# Nanobody mutations against a DUF2442 domain-containing protein

The target is a DUF2442 domain-containing protein from an unclassified member of the Spirochaetota; the sequence shown may be one domain of it.

Target sequence: MLKIKDIKWVNGYKIKVLFDGNNEKICDLSDFLEKGDFVELKDISLFKQFRNTGLSIEWPNELDLSSDTLFYIGN

Starting nanobody, the first incumbent: EVQLVESGGGLVQAGDSLRLSCTASGRSVFSSAVAWFRQAPGKEREFVSVILDVLGLTDYADSVRGRFSISADSAKNTVYLQMNSLKPEDTAVYYCAVDRKIRITGVDLIENYKHWGQGTQVTVSS

Folding the sequences together gives this model.
């Protein structure tokens, strides 16, 4: 599983993820926010409170997307 | 806290169908990995099927592929396992399990699932 070196907020519901090995991807999470627990992240202040666990992104409401998920959805 | 309740098990004849339900509370099935595992007498608990509804992804163990179908109804916070063409070998306790993390690899690994239902018995007689 790829390590995540850094995660930065870009704008809106987009994050920039720097993976180990200098691979960098932009993940647009807009489509995730339509259902379930992800609806809470429409609150942009909550969305921006993510943390890098080293192998995932995690929010205070305990949502967690692993590095392989971020790599899969990123561009 | 995540709580899971399975239902729909029973005694059926080979060739019959059953639909299992797993209703969750404390977490949305849309934003979780939701899997079915089963345990036959004297055997280890084994992966059956998984749905990652937020990603539109499903997967199945080879032994059930083409016969079982997993789906989700996020409005009811419920995941279904439609089991068709049942065989005596499908006899087991079926467990619903949830992984709070959305991951694409290791969806079939039992150790990744931290929240489990109590199981529902499926018995298929010949």
């Amino acid at each position: 599983m790829l390590k995540i070196k850094d995660i930065k907020w870009v704008n809106g519901y987009k994050i920039k993820v720097l993976f180990d090995g200098n691979n960098e991807k932009i993940c647009d999470l807009s489509d995730f926010l339509e259902k379930g627990d992800f609806v809470e992240l429409k609150d942009i202040s909550l969305f921006k409170q993510f943390r890098n666990t080293g192998l995932s992104i995690e929010w205070p409401n305990e949502l967690d997307l692993s590095s392989d998920t971020l790599f899969y959805i990123g561009n | 806290e995540v709580q899971l309740v399975e239902s729909g098990g029973g005694l059926v004849q080979a060739g019959d169908s059953l639909r299992l339900s797993c209703t969750a509370s404390g977490r949305s099935v849309f934003s979780s990995a939701v899997a079915w595992f089963r345990q036959a007498p004297g055997k280890e608990r084994e992966f059956v099927s998984v749905i990652l509804d937020v990603l539109g992804l499903t997967d199945y163990a080879d032994s059930v592929r083409g016969r079982f179908s997993i789906s989700a109804d996020s409005a009811k916070n419920t995941v279904y396992l439609q089991m068709n063409s049942l065989k005596p070998e499908d006899t087991a306790v079926y467990y619903c399990a949830v992984d709070r993390k959305i991951r694409i690899t290791g969806v079939d690994l039992i150790e990744n699932y931290k929240h489990w239902g109590q199981g529902t018995q499926v018995t298929v007689s010949s």

Structures and effects alike were computed with a structural model; they are likely, but no experiment has checked them. Residues are counted straight along each chain.

## Trial 1: Ile102→Phe

Ile102→Phe, in CDR3, was expected to hurt binding, and the incumbent stayed in place. Ile102 packed on the target's Phe38 and Leu65, while its backbone hydrogen-bonded with Asp64, Ser66 and Thr69. Phe102 kept hydrogen bonds to all three and packed more widely, reaching the target's Phe32 and Thr69 as well. Its neighbours paid for this: the binder's Leu55 and Ile104 both lost their packing on Thr69, and Ser31 lost Phe38. The larger ring probably crowded them out, so more contact at one position did not mean a better interface.

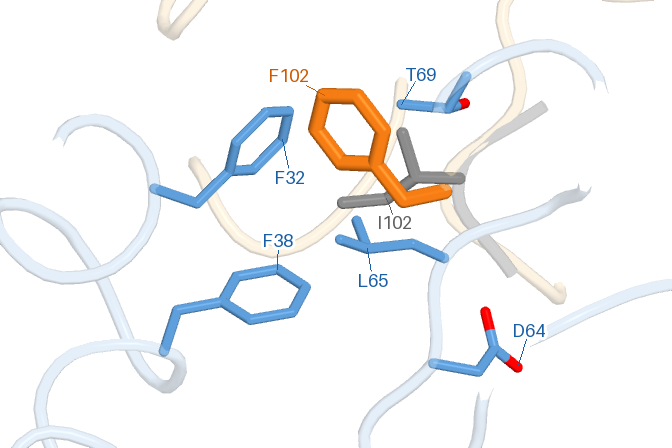
Ile102→Phe, with the old side chain in gray, the new one in orange and the target's Phe32, Phe38, Asp64, Leu65 and Thr69 in blue. Dashes in these pictures mark polar contacts in a single prediction; the description keeps to bonds found in a majority of the models.

## Trial 2: Ser31→Tyr

The mutation Ser31→Tyr, in CDR1, was expected to hurt binding badly, so the incumbent was kept. Ser31 is small, yet it did several jobs: its side chain hydrogen-bonded to both the backbone and the side chain of the target's Asp37, and it packed on Phe38. With Tyr31 the model could not settle on a reliable placement, so no new contacts can be described. The likeliest reason is size, since a bulky ring had to fit where a serine had sat close against the target.

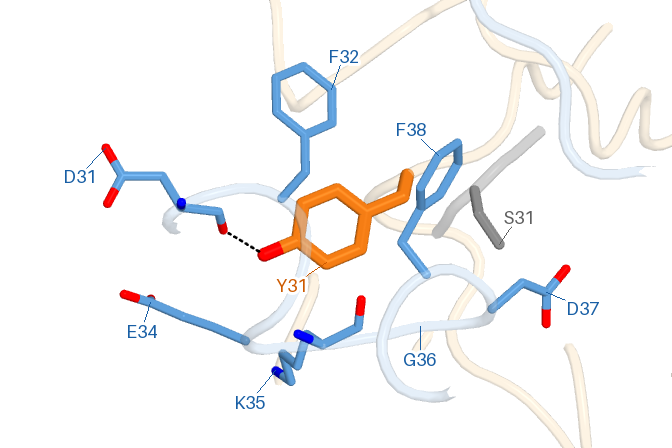
Ser31→Tyr beside the target's Asp31, Phe32, Glu34, Lys35, Gly36, Asp37 and Phe38.

## Trial 3: Lys101→Val/Ile104→Val

Lys101→Val/Ile104→Val, both in CDR3, was expected to hurt as a pair, and the incumbent held. Lys101 made a salt bridge with the target's Asp64 and packed on it; Val101 kept only the packing. Ile104 packed on Thr69 and Tyr72, with a backbone hydrogen bond to Asp68. Val104 kept those contacts and added some to Asp68 and Thr69. In CDR1, Ser28 lost its backbone hydrogen bond to Asp37, and Ser31 lost its bond to that residue's backbone. The missing charge pair at Asp64 may have contributed, but the trial could not say which mutation did the harm.

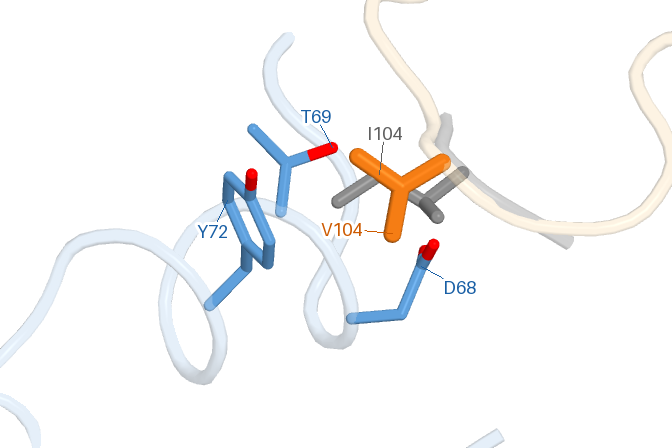
Ile104→Val beside the target's Asp68, Thr69 and Tyr72.

## Trial 4: Arg27→Leu

Replacing the charged residue at the start of CDR1, Arg27→Leu, was expected to hurt binding, and the incumbent did not change. Arg27 had formed a salt bridge with the target's Asp37. Leu27 made only slight contact there, as might be expected of a side chain with no charge to offer an aspartate. Elsewhere the binder's Arg100 picked up a salt bridge with Asp37 and Leu55 packed on Tyr72, but Ile102 lost its packing on Phe38. The new contacts evidently did not make up for the change.

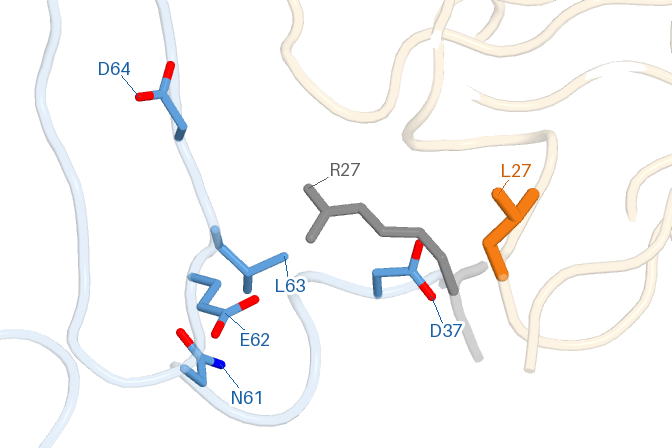
Arg27→Leu beside the target's Asp37, Asn61, Glu62, Leu63 and Asp64.

## Trial 5: Ser28→Thr

Ser28→Thr, a gain of one methyl group in CDR1, was expected to hurt, leaving the incumbent as it was. Ser28 packed on the target's Gly36, and its backbone hydrogen-bonded to Asp37. Thr28 kept both contacts, and its side chain added hydrogen bonds to the backbone and side chain of Asp37. On paper that is a richer set of contacts, so they do not explain the result.

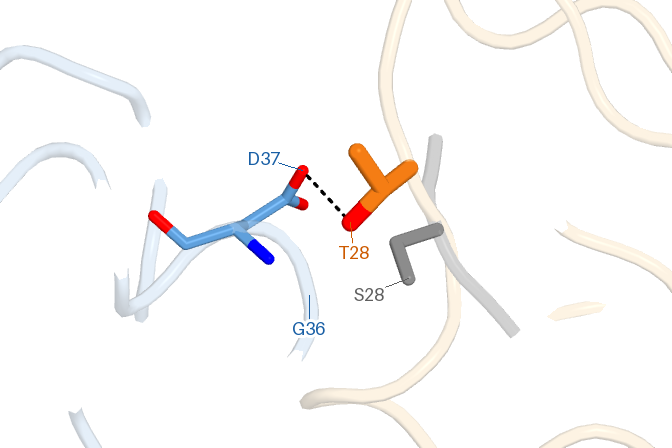
Ser28→Thr beside the target's Gly36 and Asp37.

## Trial 6: Ile102→Pro

A second mutation at this CDR3 position, Ile102→Pro, was expected to hurt binding severely. The incumbent therefore still had Ile102, with its packing on the target's Phe38 and Leu65 and its backbone hydrogen bonds to Asp64, Ser66 and Thr69. The model gave no trustworthy position for Pro102. Proline has no backbone N–H to give and restrains the chain around it, which probably suits poorly a residue that relies so heavily on its backbone.

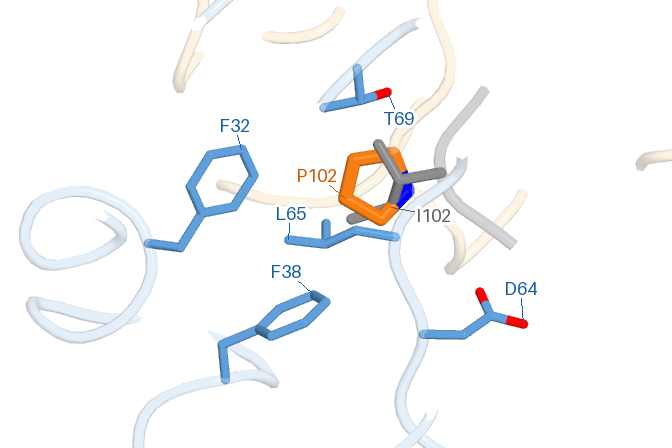
Ile102→Pro beside the target's Phe32, Phe38, Asp64, Leu65 and Thr69.

## Trial 7: Arg27→Tyr/Arg100→Lys

Arg27→Tyr/Arg100→Lys, one mutation in CDR1 and one in CDR3, was expected to hurt, and the incumbent was retained. Two salt bridges went: Arg27 had paired with the target's Asp37, and Arg100 with Glu62. Tyr27 made only faint contact with Asp37, while Lys100 held on to nothing consistently, despite keeping its positive charge. A new hydrogen bond from the binder's Ser74 to Lys35 was small compensation. The loss of both charge pairs is a reasonable explanation, though the trial did not separate their shares.

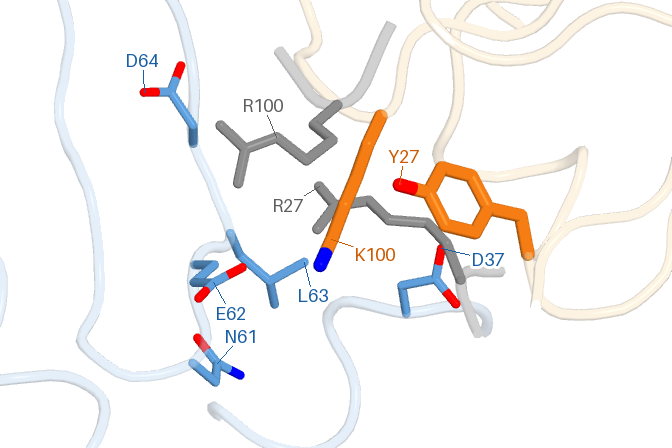
Arg27→Tyr and Arg100→Lys beside the target's Asp37, Asn61, Glu62, Leu63 and Asp64.

## Trial 8: Ser31→Thr

Ser31→Thr, a much smaller step than tyrosine at the same CDR1 position, was also expected to hurt binding, though less than tyrosine did. The incumbent kept its serine. Thr31 still hydrogen-bonded to the backbone of the target's Asp37 and packed on Phe38, but it lost the hydrogen bond to the Asp37 side chain. Leu55 also lost its packing on Thr69, and Lys101 its packing on Asp64. Even one extra methyl group may be more than this spot can easily take.

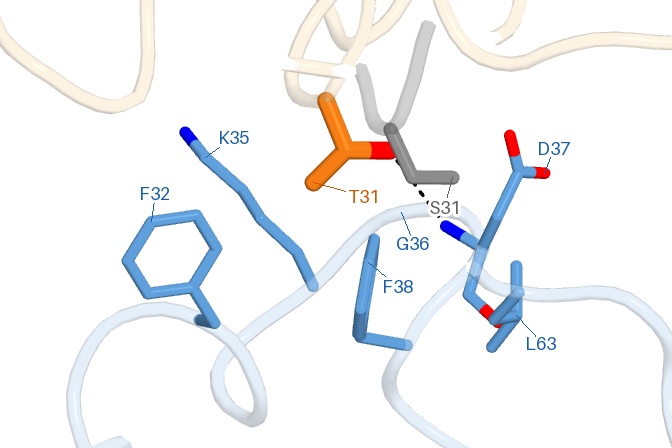
Ser31→Thr beside the target's Phe32, Lys35, Gly36, Asp37, Phe38 and Leu63.

## Trial 9: Arg103→Lys

Arg103→Lys, which swaps one positive residue for another in CDR3, was expected to hurt binding by a wide margin, so the incumbent stood. Arg103 made only light contact with the target's Ser66, Asp68 and Thr69. Once it became lysine, the model no longer placed the residue dependably. Keeping the charge was not enough, and such modest contacts do not explain so large an effect.

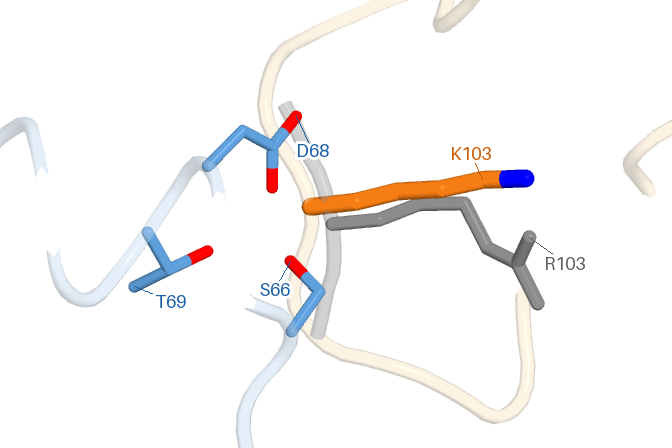
Arg103→Lys beside the target's Ser66, Asp68 and Thr69.

## Trial 10: Phe30→Leu/Ser31→Lys

Phe30→Leu/Ser31→Lys changed two adjacent CDR1 residues and was expected to hurt a great deal; the incumbent was unchanged. Phe30 had packed on the target's Lys35 and Gly36, next to Ser31 with its hydrogen bonds to Asp37 and its packing on Phe38. Neither new residue was modelled in a position worth trusting. The pair gave up an aromatic ring and put a long, charged chain in place of a small serine. Either could plausibly be at fault, and the trial did not show which.

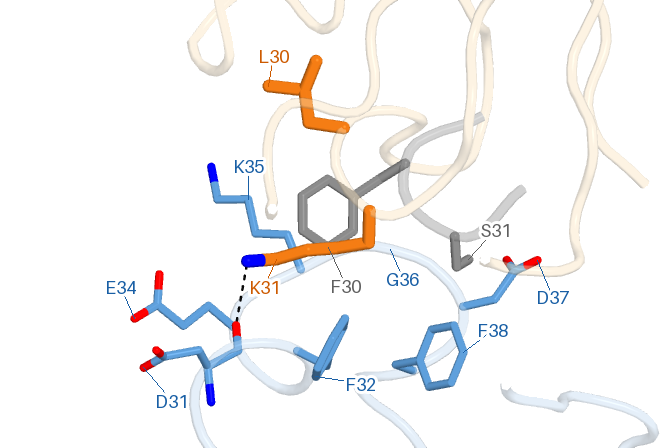
Phe30→Leu and Ser31→Lys beside the target's Asp31, Phe32, Glu34, Lys35, Gly36, Asp37 and Phe38.

## Trial 11: Arg100→Thr

On its own, Arg100→Thr in CDR3 was expected to hurt binding, and the incumbent kept its arginine. Arg100 had made a salt bridge with the target's Glu62. Thr100, shorter and uncharged, could not replace it and only grazed Asp64. The lost charge pair is the simplest explanation.

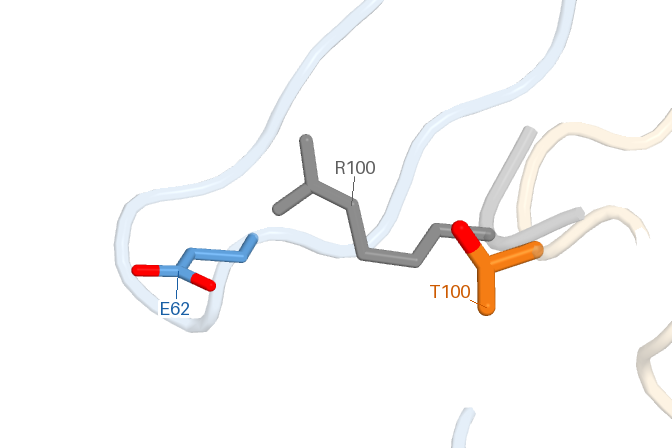
Arg100→Thr beside the target's Glu62.

## Trial 12: Ser28→Glu

Ser28→Glu brought a negative charge into CDR1 and was expected to hurt binding strongly, so the incumbent remained. Ser28 sat against the target's Gly36, with its backbone hydrogen-bonded to Asp37. Glu28 had no dependable modelled position. Repulsion between the new glutamate and the negatively charged Asp37 is a likely cause.

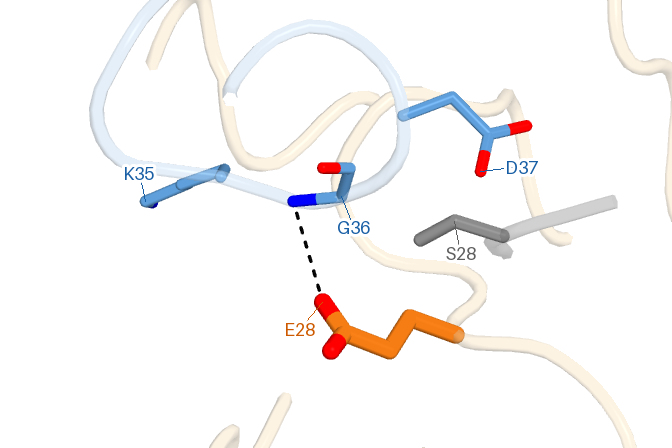
Ser28→Glu beside the target's Lys35, Gly36 and Asp37.

## Trial 13: Arg103→Tyr

Arg103→Tyr, which put an aromatic ring where lysine had been tried, was likewise expected to hurt binding badly. The incumbent kept Arg103 and its light contacts with the target's Ser66, Asp68 and Thr69. As with lysine, the model was unsure where the new side chain belonged. Arginine seems to matter here for a reason that its contacts do not reveal.

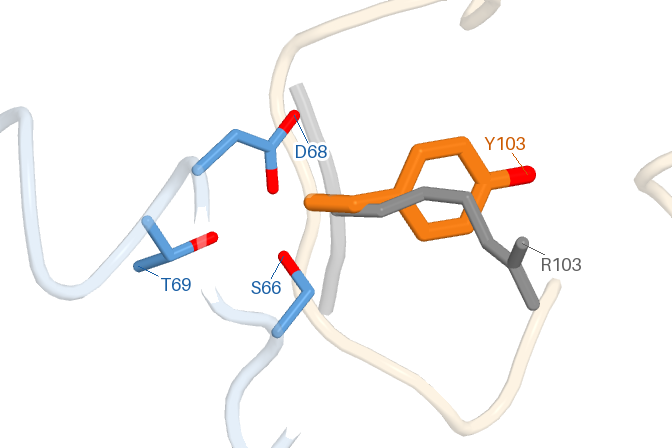
Arg103→Tyr beside the target's Ser66, Asp68 and Thr69.

## Trial 14: Lys101→Ser/Thr105→Ser

Lys101→Ser/Thr105→Ser, both in CDR3, was expected to make little difference, and the incumbent was not replaced. Ser101 gave up the salt bridge with the target's Asp64 but hydrogen-bonded to it and still packed on it. Ser105 kept both of Thr105's hydrogen bonds to Asp68, one from the backbone and one from the side chain. The polar contacts were largely preserved, which fits the flat result, although two small opposing effects could also have cancelled.

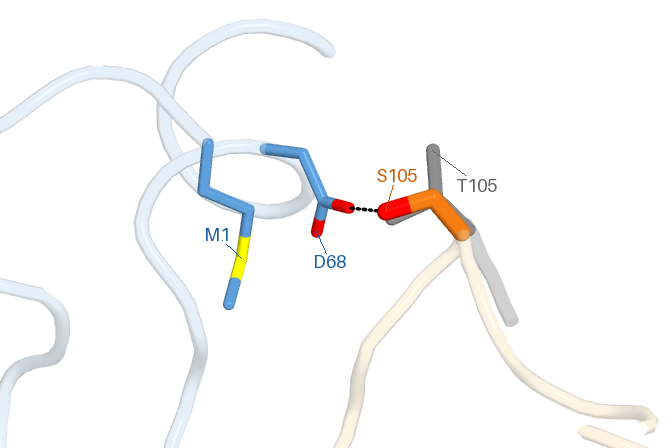
Thr105→Ser beside the target's Met1 and Asp68.

## Trial 15: Phe30→Arg

Phe30→Arg, a single mutation in CDR1, was expected to hurt binding greatly, and the incumbent kept its phenylalanine. Phe30 packed on the target's Lys35 and Gly36. Arg30 could not be placed with any certainty. It replaced an aromatic ring with a positive charge close to Lys35, which is also positive, so repulsion probably played a part.

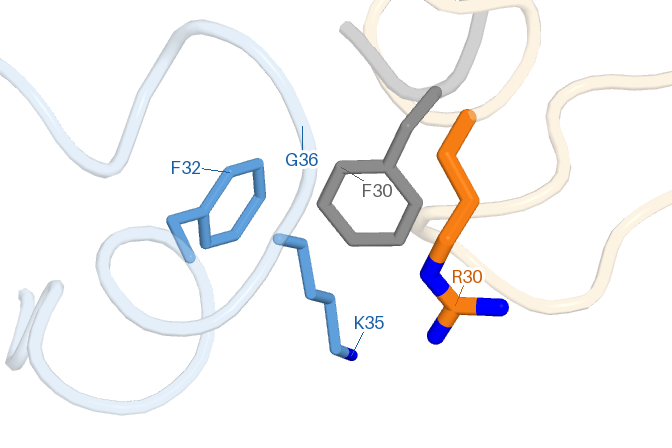
Phe30→Arg beside the target's Phe32, Lys35 and Gly36.

## Trial 16: Phe30→Tyr/Leu57→Lys

Phe30→Tyr/Leu57→Lys, in CDR1 and CDR2, was expected to help, and the double mutant became the new incumbent. Tyr30 kept the packing on the target's Lys35 and Gly36 and extended it to Phe38. Leu57 had only brushed Tyr72, whereas Lys57 packed against it. Ser31 also gained packing on Asp37, while Ile102 lost its packing on Phe38. Tyrosine keeps the aromatic ring that Arg30 lacked, and the long lysine chain may reach Tyr72 better. The two mutations were made together, so the gain cannot be divided between them.

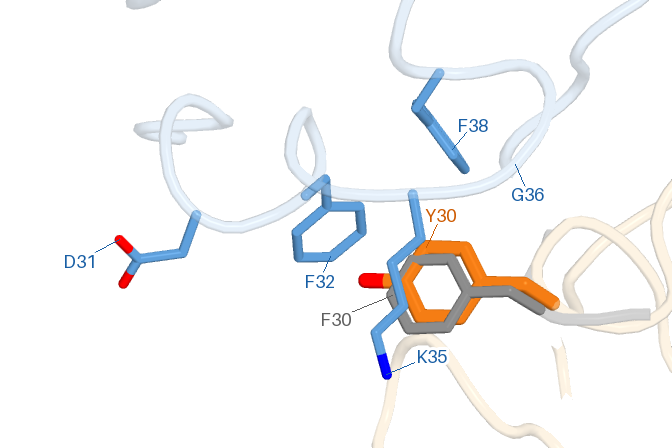
Phe30→Tyr beside the target's Asp31, Phe32, Lys35, Gly36 and Phe38.

## Trial 17: Lys101→Val

Lys101→Val, made alone on the incumbent with Tyr30 and Lys57, was expected to help, and the result became the incumbent. Val101 still packed on the target's Asp64 but gave up the salt bridge. Neighbouring Arg100 took over that role. It exchanged its salt bridge with Glu62 for new ones with Glu58 and Asp64, and its side chain hydrogen-bonded to the backbone of Glu62. Removing a competing positive charge may have freed Asp64 for Arg100. The same mutation had been part of the losing pair in trial 3, which casts suspicion on Ile104→Val there, though the two backgrounds differed.

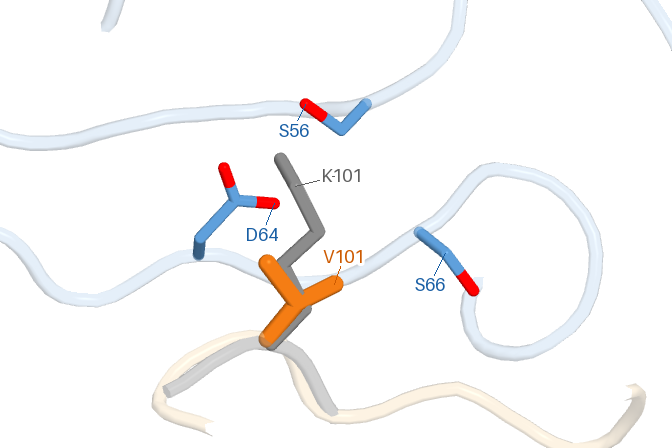
Lys101→Val beside the target's Ser56, Asp64 and Ser66.

## The overall best design

The design from trial 17 was the overall best, carrying Phe30→Tyr, Leu57→Lys and Lys101→Val. It was expected to bind far better than the starting nanobody, and its interface was modelled with confidence.

Final nanobody: EVQLVESGGGLVQAGDSLRLSCTASGRSVYSSAVAWFRQAPGKEREFVSVILDVLGKTDYADSVRGRFSISADSAKNTVYLQMNSLKPEDTAVYYCAVDRVIRITGVDLIENYKHWGQGTQVTVSS

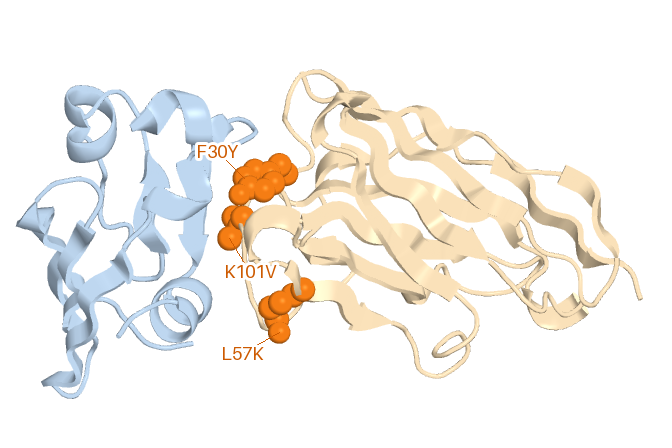
The whole final complex, with the target in pale blue, the binder in pale orange and the side chains that differ from the start as orange spheres.

## What this target wants from a binder

The predictions favor a CDR1 that sits closely against the target's Lys35 to Phe38. Position 30 wants an aromatic side chain: Phe and Tyr both served, while Arg was expected to hurt greatly, as was Leu when paired with a change at 31. Positions 28 and 31 want serine. Even threonine was expected to hurt at either, and larger or charged replacements looked worse, though Lys31 was tested only alongside Leu30. Arg27 was favored over leucine in the starting design, but its salt bridge with Asp37 was absent from the final interface, so its importance there is less certain.

In CDR2, Val54 and Leu55 packed on the target's Phe32 and were never varied. Lys57 gained packing on Tyr72, but its benefit was never separated from that of Tyr30.

In CDR3, position 100 wants arginine to face the acidic patch of Glu58, Glu62 and Asp64. Position 101 does not need a charge, and valine was favored once Tyr30 and Lys57 were present. Position 102 wants isoleucine, because phenylalanine and proline were both expected to hurt. Arg103 is best left alone, for reasons still unclear. Ile104 is probably worth keeping, although its valine variant was tested only in a pair. Position 105 seems to accept serine or threonine, both of which hydrogen-bonded to Asp68.

The predictions advise against bulk at positions 28 and 31, negative charge near Asp37, positive charge at position 30 near Lys35, and proline at 102. They also caution against counting contacts: Phe102 and Thr28 both gained some and were still expected to hurt.